An arginine projects from a helix of the target, the RNA 2',3'-cyclic phosphodiesterase from Neptunomonas, beside a β-strand that offers its backbone for pairing. The starting design, a 92-residue minibinder, lies across both elements.

Target sequence: MRLFVAIDIPDNIQQEISRLYCKFHGVTWSPPERLHITLAFLGEVKTSQLSAVDNLLRSITFQPFQLSCDHFGSFNSGDIWLGVTPEEQLVALHQQLRKQLDKLGLGYEGRPFKPHITLAYTAKNEESLVLRLLESRRHFDNLNFEVDTLI

Starting design: MSASYTIRTPGGELTVYGEGYDGLEAIALLILYSIARQYPSRRREARRYAREVRRLARRRDRRALRRLLRFVLKIERRFKRYLRRVRFFRSR

Modelled complex:
């Protein structure tokens, strides 16, 4: 079973991001309600491990912190994303998760962790065009929100 | 088809995402095992639902997917007061 753990984006920030969206050939936009920052991939999780995974996730601790969404980027796979800063608390969360997942024999050692919000997918080699489109449509300097406990 | 299940931690909220058939099954089982662990009075019922989820997920045809989805929606409704947030998304 393939699972990943993420932080969801607040509704008001989802709405601001969705204002960037426009119909453009070859671009598939992530629905605003799906926007997230991936913290860790769990890899293949066996049914027998699901209870331990739940317990692990409920044990994760962190203090509230602020994030700013302030730049666009892409991966060579066609992923178009919005970058988030500062990265330090997200990196710390990722490392806490990795440490606990390693105790369960879960997760993959992969590429360096790069926190981001995936906005869209486009055809390979079209990334620069889509990035310029997004910059031309930008209505904000930053989008800011707190990662915290919701009541 | 994908699904997500949001949990509360001492520091905030984390969301688990599952993609496809396996993801829907995994999210349903995570919910039920969490309920069984946290609420002893619901443990037997949650385990019964978990057995049904695994039975429905054994078959991988489109009819079986529809039955699994209907049952997972029933789980969400039945245990709604114990859940922080559960979401279902169409594939893509």
């Amino acid at each position: 079973m393939r699972l990943f753990v993420a932080i969801d984006i607040p509704d008001n920030i989802q709405q601001e991001i969705s204002r960037l969206y426009c119909k453009f050939h070859g671009v598939t936009w992530s629905p605003p309600e799906r926007l997230h920052i991936t913290l860790a991939f769990l890899g293949e999780v066996k049914t027998s491990q699901l209870s331990a995974v739940d317990n692990l996730l409920r044990s994760i601790t962190f203090q509230p912190f602020q994030l700013s969404c302030d730049h666009f980027g892409s991966f060579n796979s066609g992923d178009i994303w919005l970058g988030v800063t500062p990265e330090e608390q997200l990196v710390a969360l990722h490392q806490q998760l990795r440490k606990q997942l390693d105790k369960l024999g879960l997760g993959y050692e992969g590429r360096p962790f790069k926190p981001h919000i995936t906005l869209a997918y486009t055809a390979k080699n079209e990334e620069s065009l889509v990035l310029r489109l997004l910059e031309s449509r930008r209505h904000f300097d930053n989008l800011n929100f707190e990662v915290d406990t919701l009541i | 088809m994908s699904a997500s299940y949001t949990i509360r931690t001492p520091g905030g909220e984390l969301t688990v995402y599952g993609e496809g058939y396996d993801g829907l099954e995994a999210i349903a089982l995570l919910i039920l095992y969490s309920i069984a662990r946290q609420y002893p009075s619901r443990r037997r019922e949650a385990r019964r639902y978990a057995r049904e989820v695994r039975r429905l997920a054994r078959r991988r045809d489109r009819r079986a997917l529809r039955r699994l989805l209907r049952f997972v929606l029933k789980i969400e409704r039945r245990f709604k007061r114990y859940l922080r947030r559960v979401r279902f998304f169409r594939s893509r």

That arginine, Arg58, hydrogen-bonds to binder Tyr5 and Ser34, while the binder's second strand pairs with target Phe4 and Ala6. All structures and outcomes here are computed, and none has been checked by experiment. Substitutions are always in the binder, and each candidate is built from and compared with the reference, the best design so far.

## Candidate 1

The substitutions p.Glu25Val and p.Arg37Gln alter the first helix, where Glu25 rests against target Met1 and Arg37 hydrogen-bonds to target Ser51 and touches Asn55. The candidate scores about level with the reference and is not kept. Val25 has no stable partner, while binder Gln37 and Gln38 hydrogen-bond to target Asn55 and Arg58, respectively, so gains may offset losses.

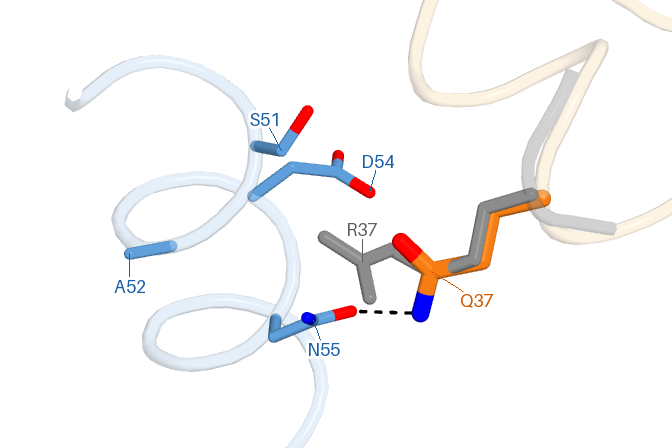
The p.Arg37Gln site, with the old side chain gray, the new one orange, and target Ser51, Asp54 and Asn55 blue. Only one of the repeated predictions is pictured each time, with dashes for its possible hydrogen bonds; the description keeps to bonds found in a majority of the models.

## Candidate 2

Here p.Thr9Phe accompanies p.Gly11Val. Thr9, in the first strand, hydrogen-bonds to the backbone of target Ile60, which the loop residue Gly11 grazes. The pair scores far below the reference. No reliable binding mode emerges; the lost hydroxyl or a crowded turn could be responsible.

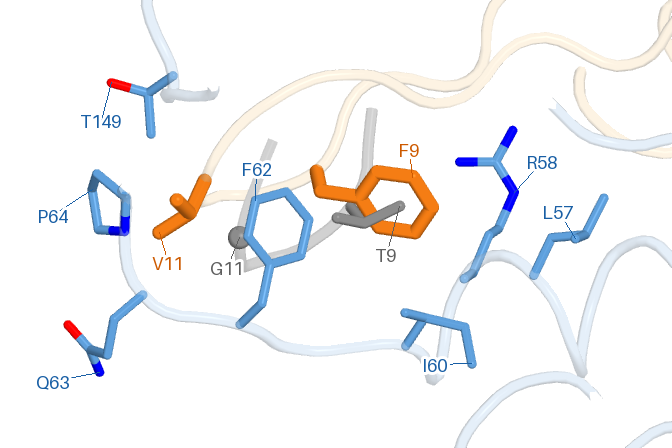
The p.Thr9Phe and p.Gly11Val sites with target Arg58, Ile60 and Phe62.

## Candidate 3

In the second strand, p.Gly12Gln replaces a glycine that skims target Phe62, Asp148 and Thr149. This candidate scores far below the reference and cannot be placed with confidence. The position may need glycine's small size or backbone freedom.

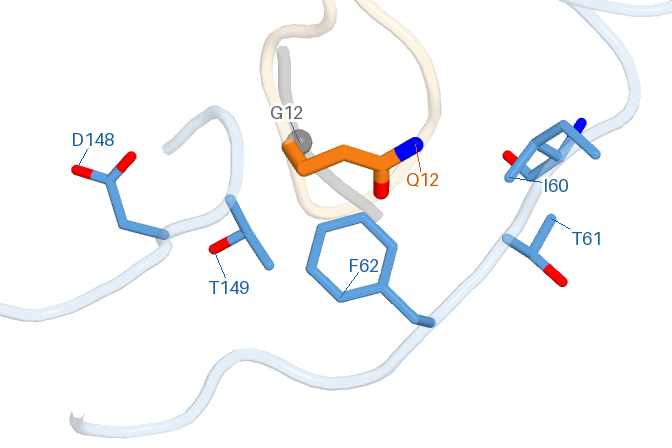
The p.Gly12Gln site with target Phe62, Asp148 and Thr149.

## Candidate 4

This candidate combines p.Arg8Pro in the first strand with p.Asp22Glu in the first helix. Arg8 brushes target Arg58 and Thr149 through Ile151, and Asp22 lies against target Met1. It scores above the reference, and both substitutions carry forward. Pro8 only grazes target Arg58, as Glu22 does Met1, so the contacts leave the gain unexplained.

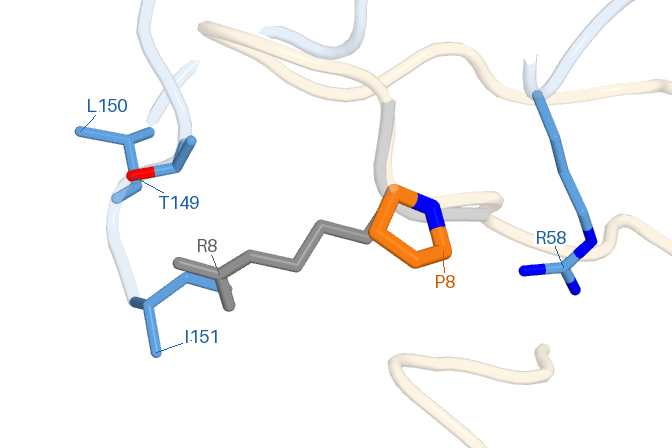
The p.Arg8Pro site with target Arg58, Thr149 and Ile151.

## Candidate 5

The strand substitutions p.Tyr5Leu and p.Glu13Thr replace, respectively, a hydrogen-bond partner of target Arg58 and a residue touching target Thr149. Together they score below the reference. Thr13 pairs with the Thr149 backbone, but Leu5 makes no lasting contact, and binder Arg85 loses its salt bridge to target Asp8. Either loss could matter.

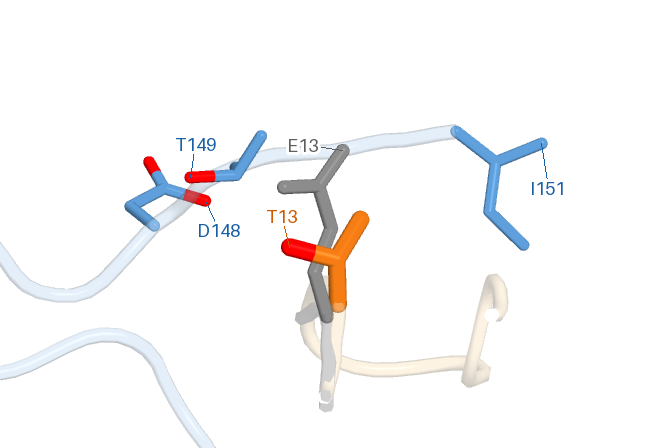
The p.Glu13Thr site with target Asp148, Thr149 and Ile151.

## Candidate 6

In the third helix, p.Lys80Arg changes a residue with no stable target contact. The result scores above the reference and replaces it. Arg80 likewise has no partner on the target, so the interface offers no explanation.

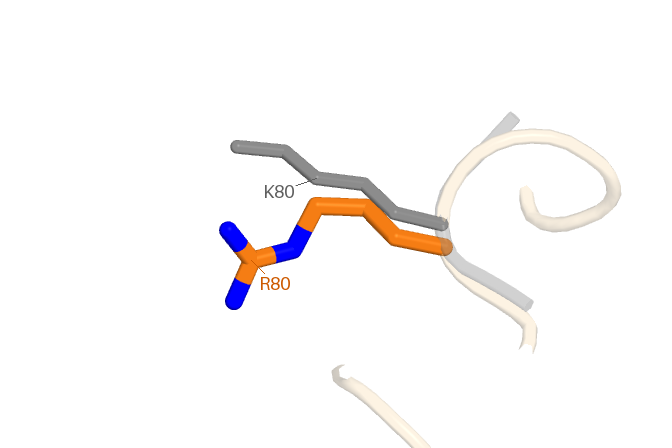
The p.Lys80Arg site, with no target residue close enough to draw.

## Candidate 7

Next, p.Glu19Val is paired with p.Val72Met. Glu19, in the second strand, forms a salt bridge with target Arg34; Val72, in the third helix, has no lasting target contact. Scoring above the reference, this candidate takes its place. Val19 pairs with the backbone of target Arg2 and leans on Phe4, and binder Ile27 now meets target Leu3. Valine favors strands and plausibly extends the shared sheet, although Met72, still without target contacts, may also contribute.

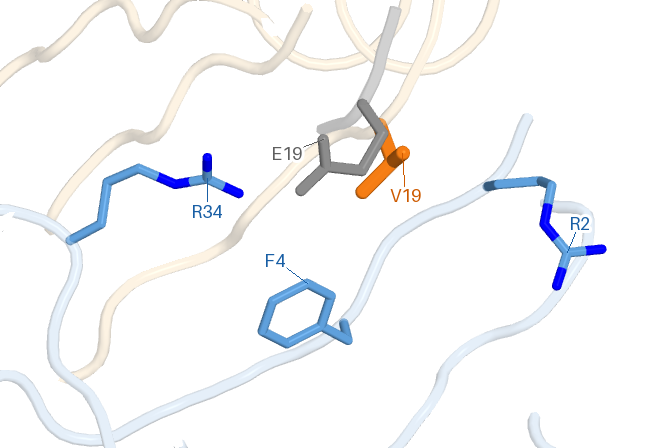
The p.Glu19Val site with target Arg2, Phe4 and Arg34.

## Candidate 8

The substitution p.Glu13Ser removes a negative charge that sits near the similarly charged target Asp8. It scores below the reference. Ser13 only brushes target Phe62, Asp148 and Leu150, and binder Arg85 again loses its bridge to Asp8. Glu13 may help position that arginine.

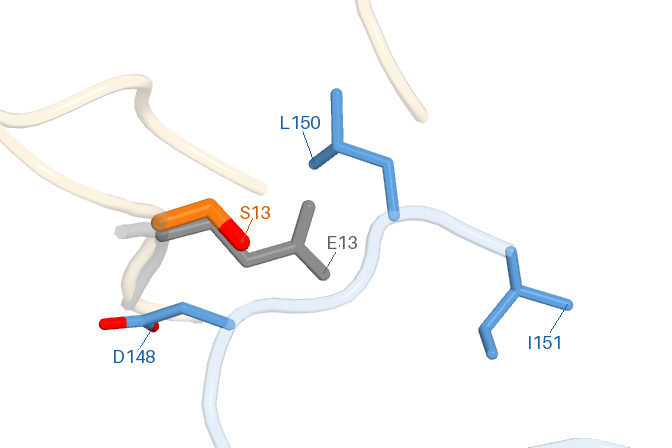
The p.Glu13Ser site with target Asp148, Leu150 and Ile151.

## Candidate 9

Now p.Glu13Ser comes with p.Tyr33Arg, which replaces a first-helix ring lying against target Thr47 and Leu50. The combination scores far below the reference. Arg33 hydrogen-bonds to target Ser51 and forms a salt bridge with Asp54, but binder Ser34 and Tyr5 lose their bonds to target Asp54 and Arg58, respectively. The new polar contacts apparently fail to compensate. Binder Arg85 keeps its bridge here, so that contact does not strictly require Glu13.

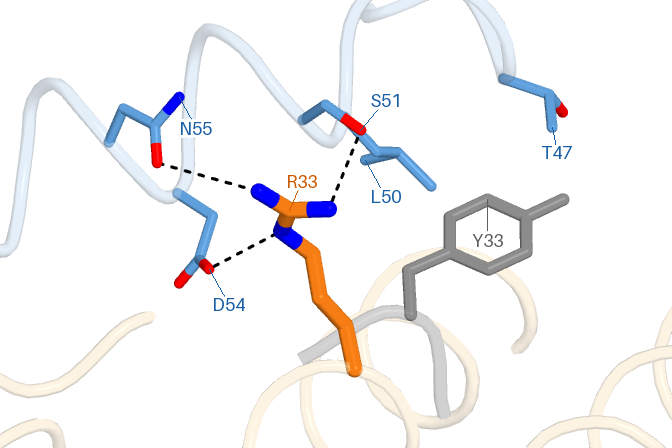
The p.Tyr33Arg site with target Thr47, Leu50, Ser51 and Asp54.

## Candidate 10

Here p.Tyr33Arg is joined by p.Tyr21Val, at a first-helix position without stable target contacts. This pair also scores far below the reference. Arg33 again engages target Ser51 and Asp54, the same hydrogen bonds disappear, and binder Ile27 leaves target Leu3. Val21 gains no contact, and its share is unclear.

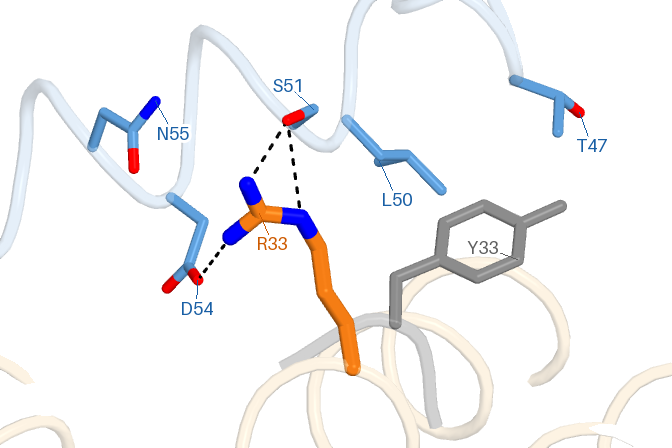
The p.Tyr33Arg site with target Leu50, Ser51 and Asp54.

## Candidate 11

Both p.Tyr21Val and the second-helix substitution p.Leu56Ile alter residues that do not steadily touch the target. The design scores far below the reference. Neither new residue engages the target, yet binder Ser34 loses its bond to target Asp54. A disturbed binder fold is possible, but the contacts do not establish a cause.

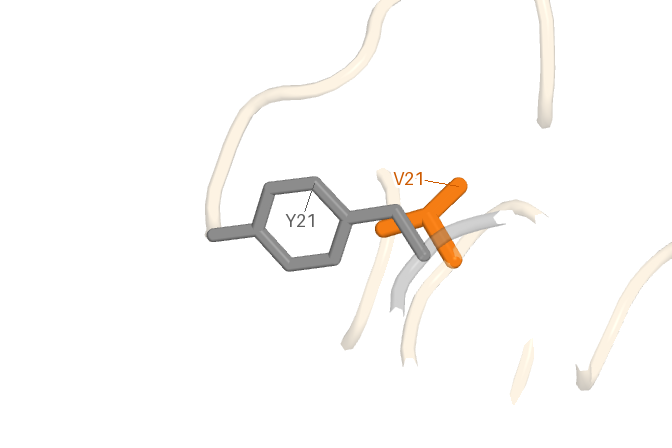
The p.Tyr21Val site, with no target residue within drawing range.

## Candidate 12

On its own, p.Tyr33Arg removes the ring covering target Thr47 and Leu50. It scores far below the reference. Arg33 hydrogen-bonds to target Ser51, while binder Ser34 releases target Asp54. This substitution thus suffices for a large drop, probably because a flexible, charged chain covers the nonpolar patch poorly.

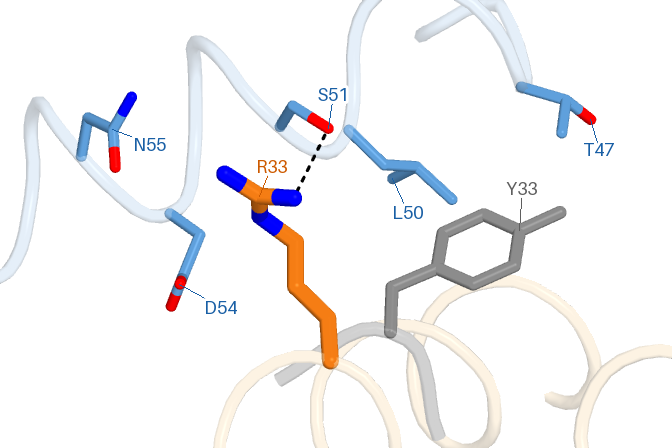
The p.Tyr33Arg site with target Thr47, Leu50 and Ser51.

## Candidate 13

The substitutions p.Leu14Ile and p.Tyr17Ile lie in the second strand. Leu14 contacts target Val5 and Ile60; Tyr17 covers target Phe4, Ala6 and His36 and hydrogen-bonds to Asp8. The candidate scores far below the reference. Ile14 retains its partners, whereas Ile17 keeps the backbone pairing but loses Ala6 and Asp8. The missing tyrosine is the likelier cause, though it is not tested separately here.

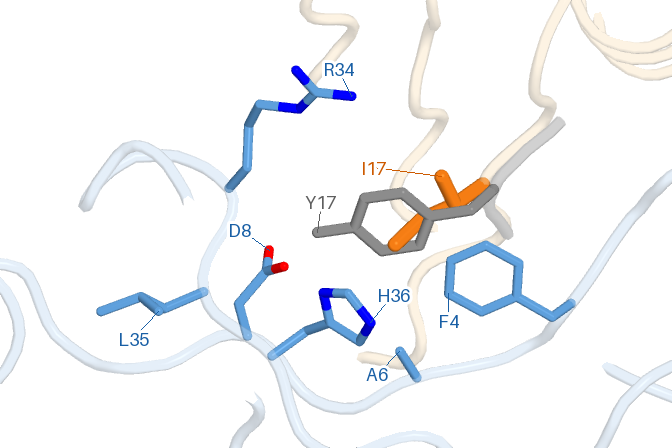
The p.Tyr17Ile site with target Phe4, Ala6, Asp8 and His36.

## Candidate 14

In the first helix, p.Ser34Gln lengthens a residue that hydrogen-bonds to target Asp54 and Arg58. The resulting design scores far below the reference. Gln34 merely grazes Arg58, and binder Tyr5, Leu30 and Tyr33 lose contact with target Arg58, Asp54 and Thr47, respectively. The longer chain may push the facing helices apart.

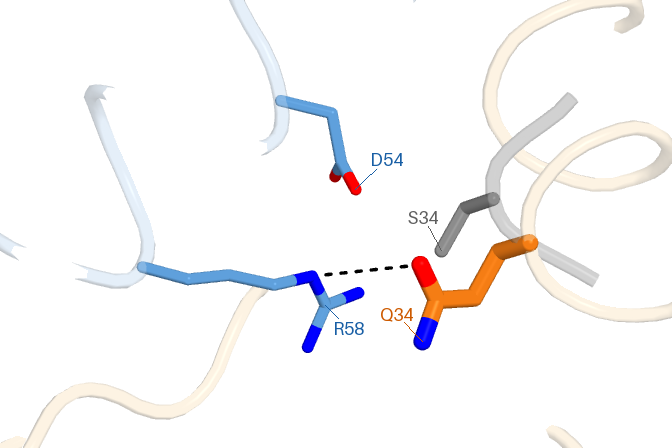
The p.Ser34Gln site with target Asp54 and Arg58.

## Candidate 15

With p.Glu22Lys, the charge reverses at a position that lightly touches target Met1 and Arg2. The candidate scores on a par with the reference, which stays. Lys22 forms a salt bridge with target Glu44, perhaps too exposed to water to add much.

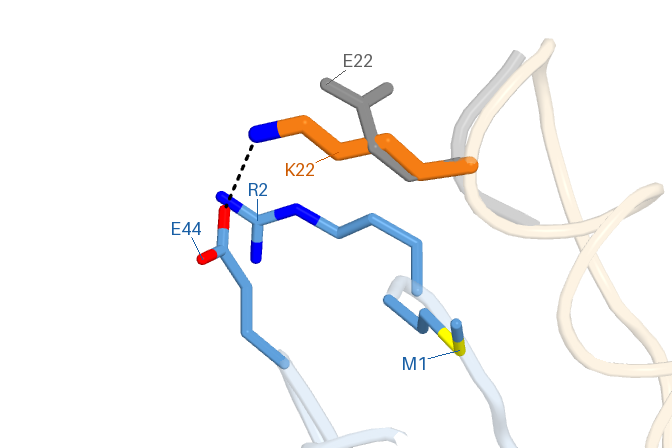
The p.Glu22Lys site with target Met1, Arg2 and Glu44.

## Candidate 16

In the third strand, p.Phe89Val replaces a ring resting on target Glu33 and Arg34. It scores far below the reference. Val89 reaches only Arg34, and although binder Ser2 gains a hydrogen bond to that residue, the ring's broader coverage appears to matter more.

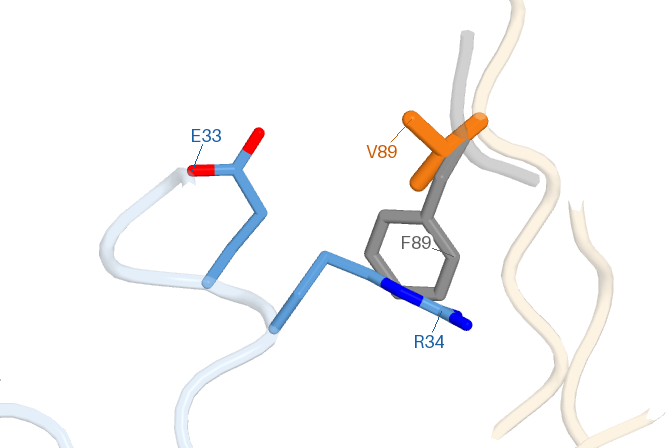
The p.Phe89Val site with target Glu33 and Arg34.

## Candidate 17

Here p.Phe89Gln replaces the same ring, and p.Leu30Trp enlarges a first-helix residue touching target Leu50 and Asp54. Together they score far below the reference. Trp30 additionally reaches target Leu3, Leu42, Val53 and Leu57, but binder Leu29 loses target Leu50 and binder Ser34 loses target Asp54. Gln89 touches target Pro31 and Arg34. Crowding by tryptophan, loss of the phenyl ring, or both could explain the drop.

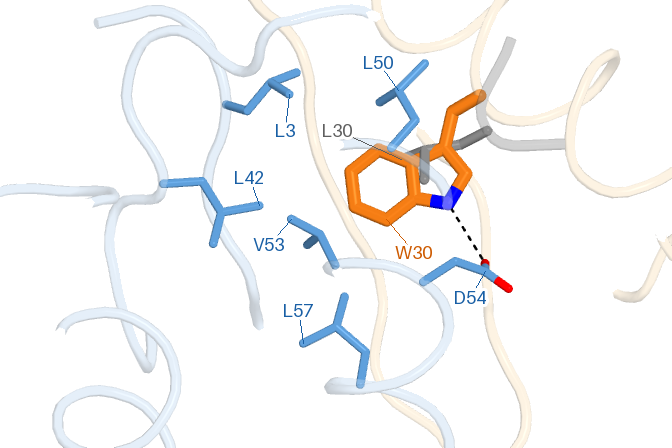
The p.Leu30Trp site with target Leu3, Leu50, Asp54 and Leu57.

## Candidate 18

The substitution p.Tyr17Asp exchanges the ring over target Phe4, Ala6 and His36 for a short acid. This design scores far below the reference, with no dependable placement on the target. Lost packing, as with isoleucine, is a likely reason, perhaps compounded by repulsion from target Asp8.

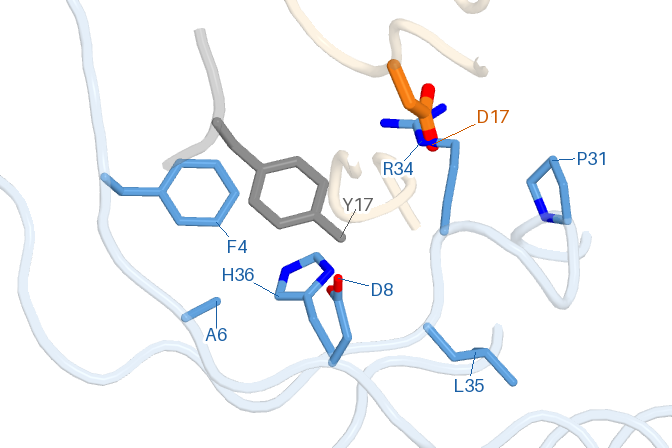
The p.Tyr17Asp variant laid onto the earlier design's pose, with target Phe4, Ala6, Asp8 and His36.

## The resulting design

The best design overall is candidate 7, carrying p.Arg8Pro, p.Glu19Val, p.Asp22Glu, p.Val72Met and p.Lys80Arg. It scores far above the starting design, and its interface is predicted with confidence.

Final design: MSASYTIPTPGGELTVYGVGYEGLEAIALLILYSIARQYPSRRREARRYAREVRRLARRRDRRALRRLLRFMLKIERRFRRYLRRVRFFRSR

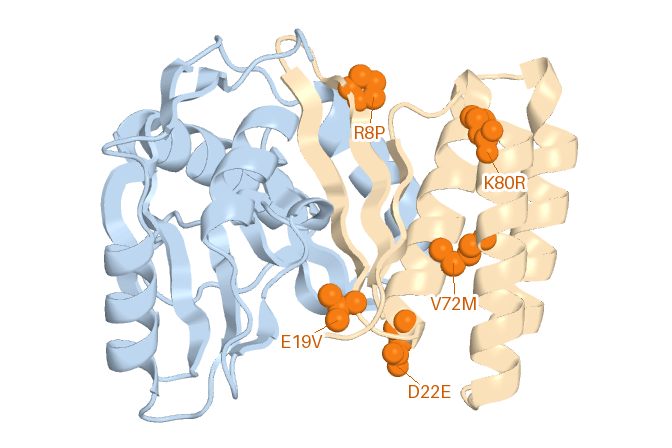
The whole final complex, with the target pale blue, the binder pale orange, and side chains that differ from the start as orange spheres.

## What the predictions favor

The predictions favor a binder that extends the target's sheet, with Thr15, Tyr17 and Val19 pairing with target Ala6, Phe4 and Arg2. Aromatic side chains appear preferred at binder positions 17, 33 and 89: Tyr17 over target Phe4 and His36, Tyr33 on target Thr47 and Leu50, and Phe89 against target Glu33 and Arg34. Aliphatic binder residues, including Leu14, Val16 and Leu30, cover the nonpolar surface around target Leu3, Val5 and Leu50.

The favored polar contacts come from a small Ser34 bonded to target Asp54 and Arg58, Tyr5 bonded to that same arginine, and Arg85 bridging to target Asp8. Glutamate also fares better than serine at binder position 13.

The predictions argue against adding bulk around the binder's turn at positions 9 to 12, lengthening Ser34, or trading the interface rings for smaller or charged side chains. Extra contacts alone do not ensure stronger predicted binding, and positions away from the target cannot be assumed neutral.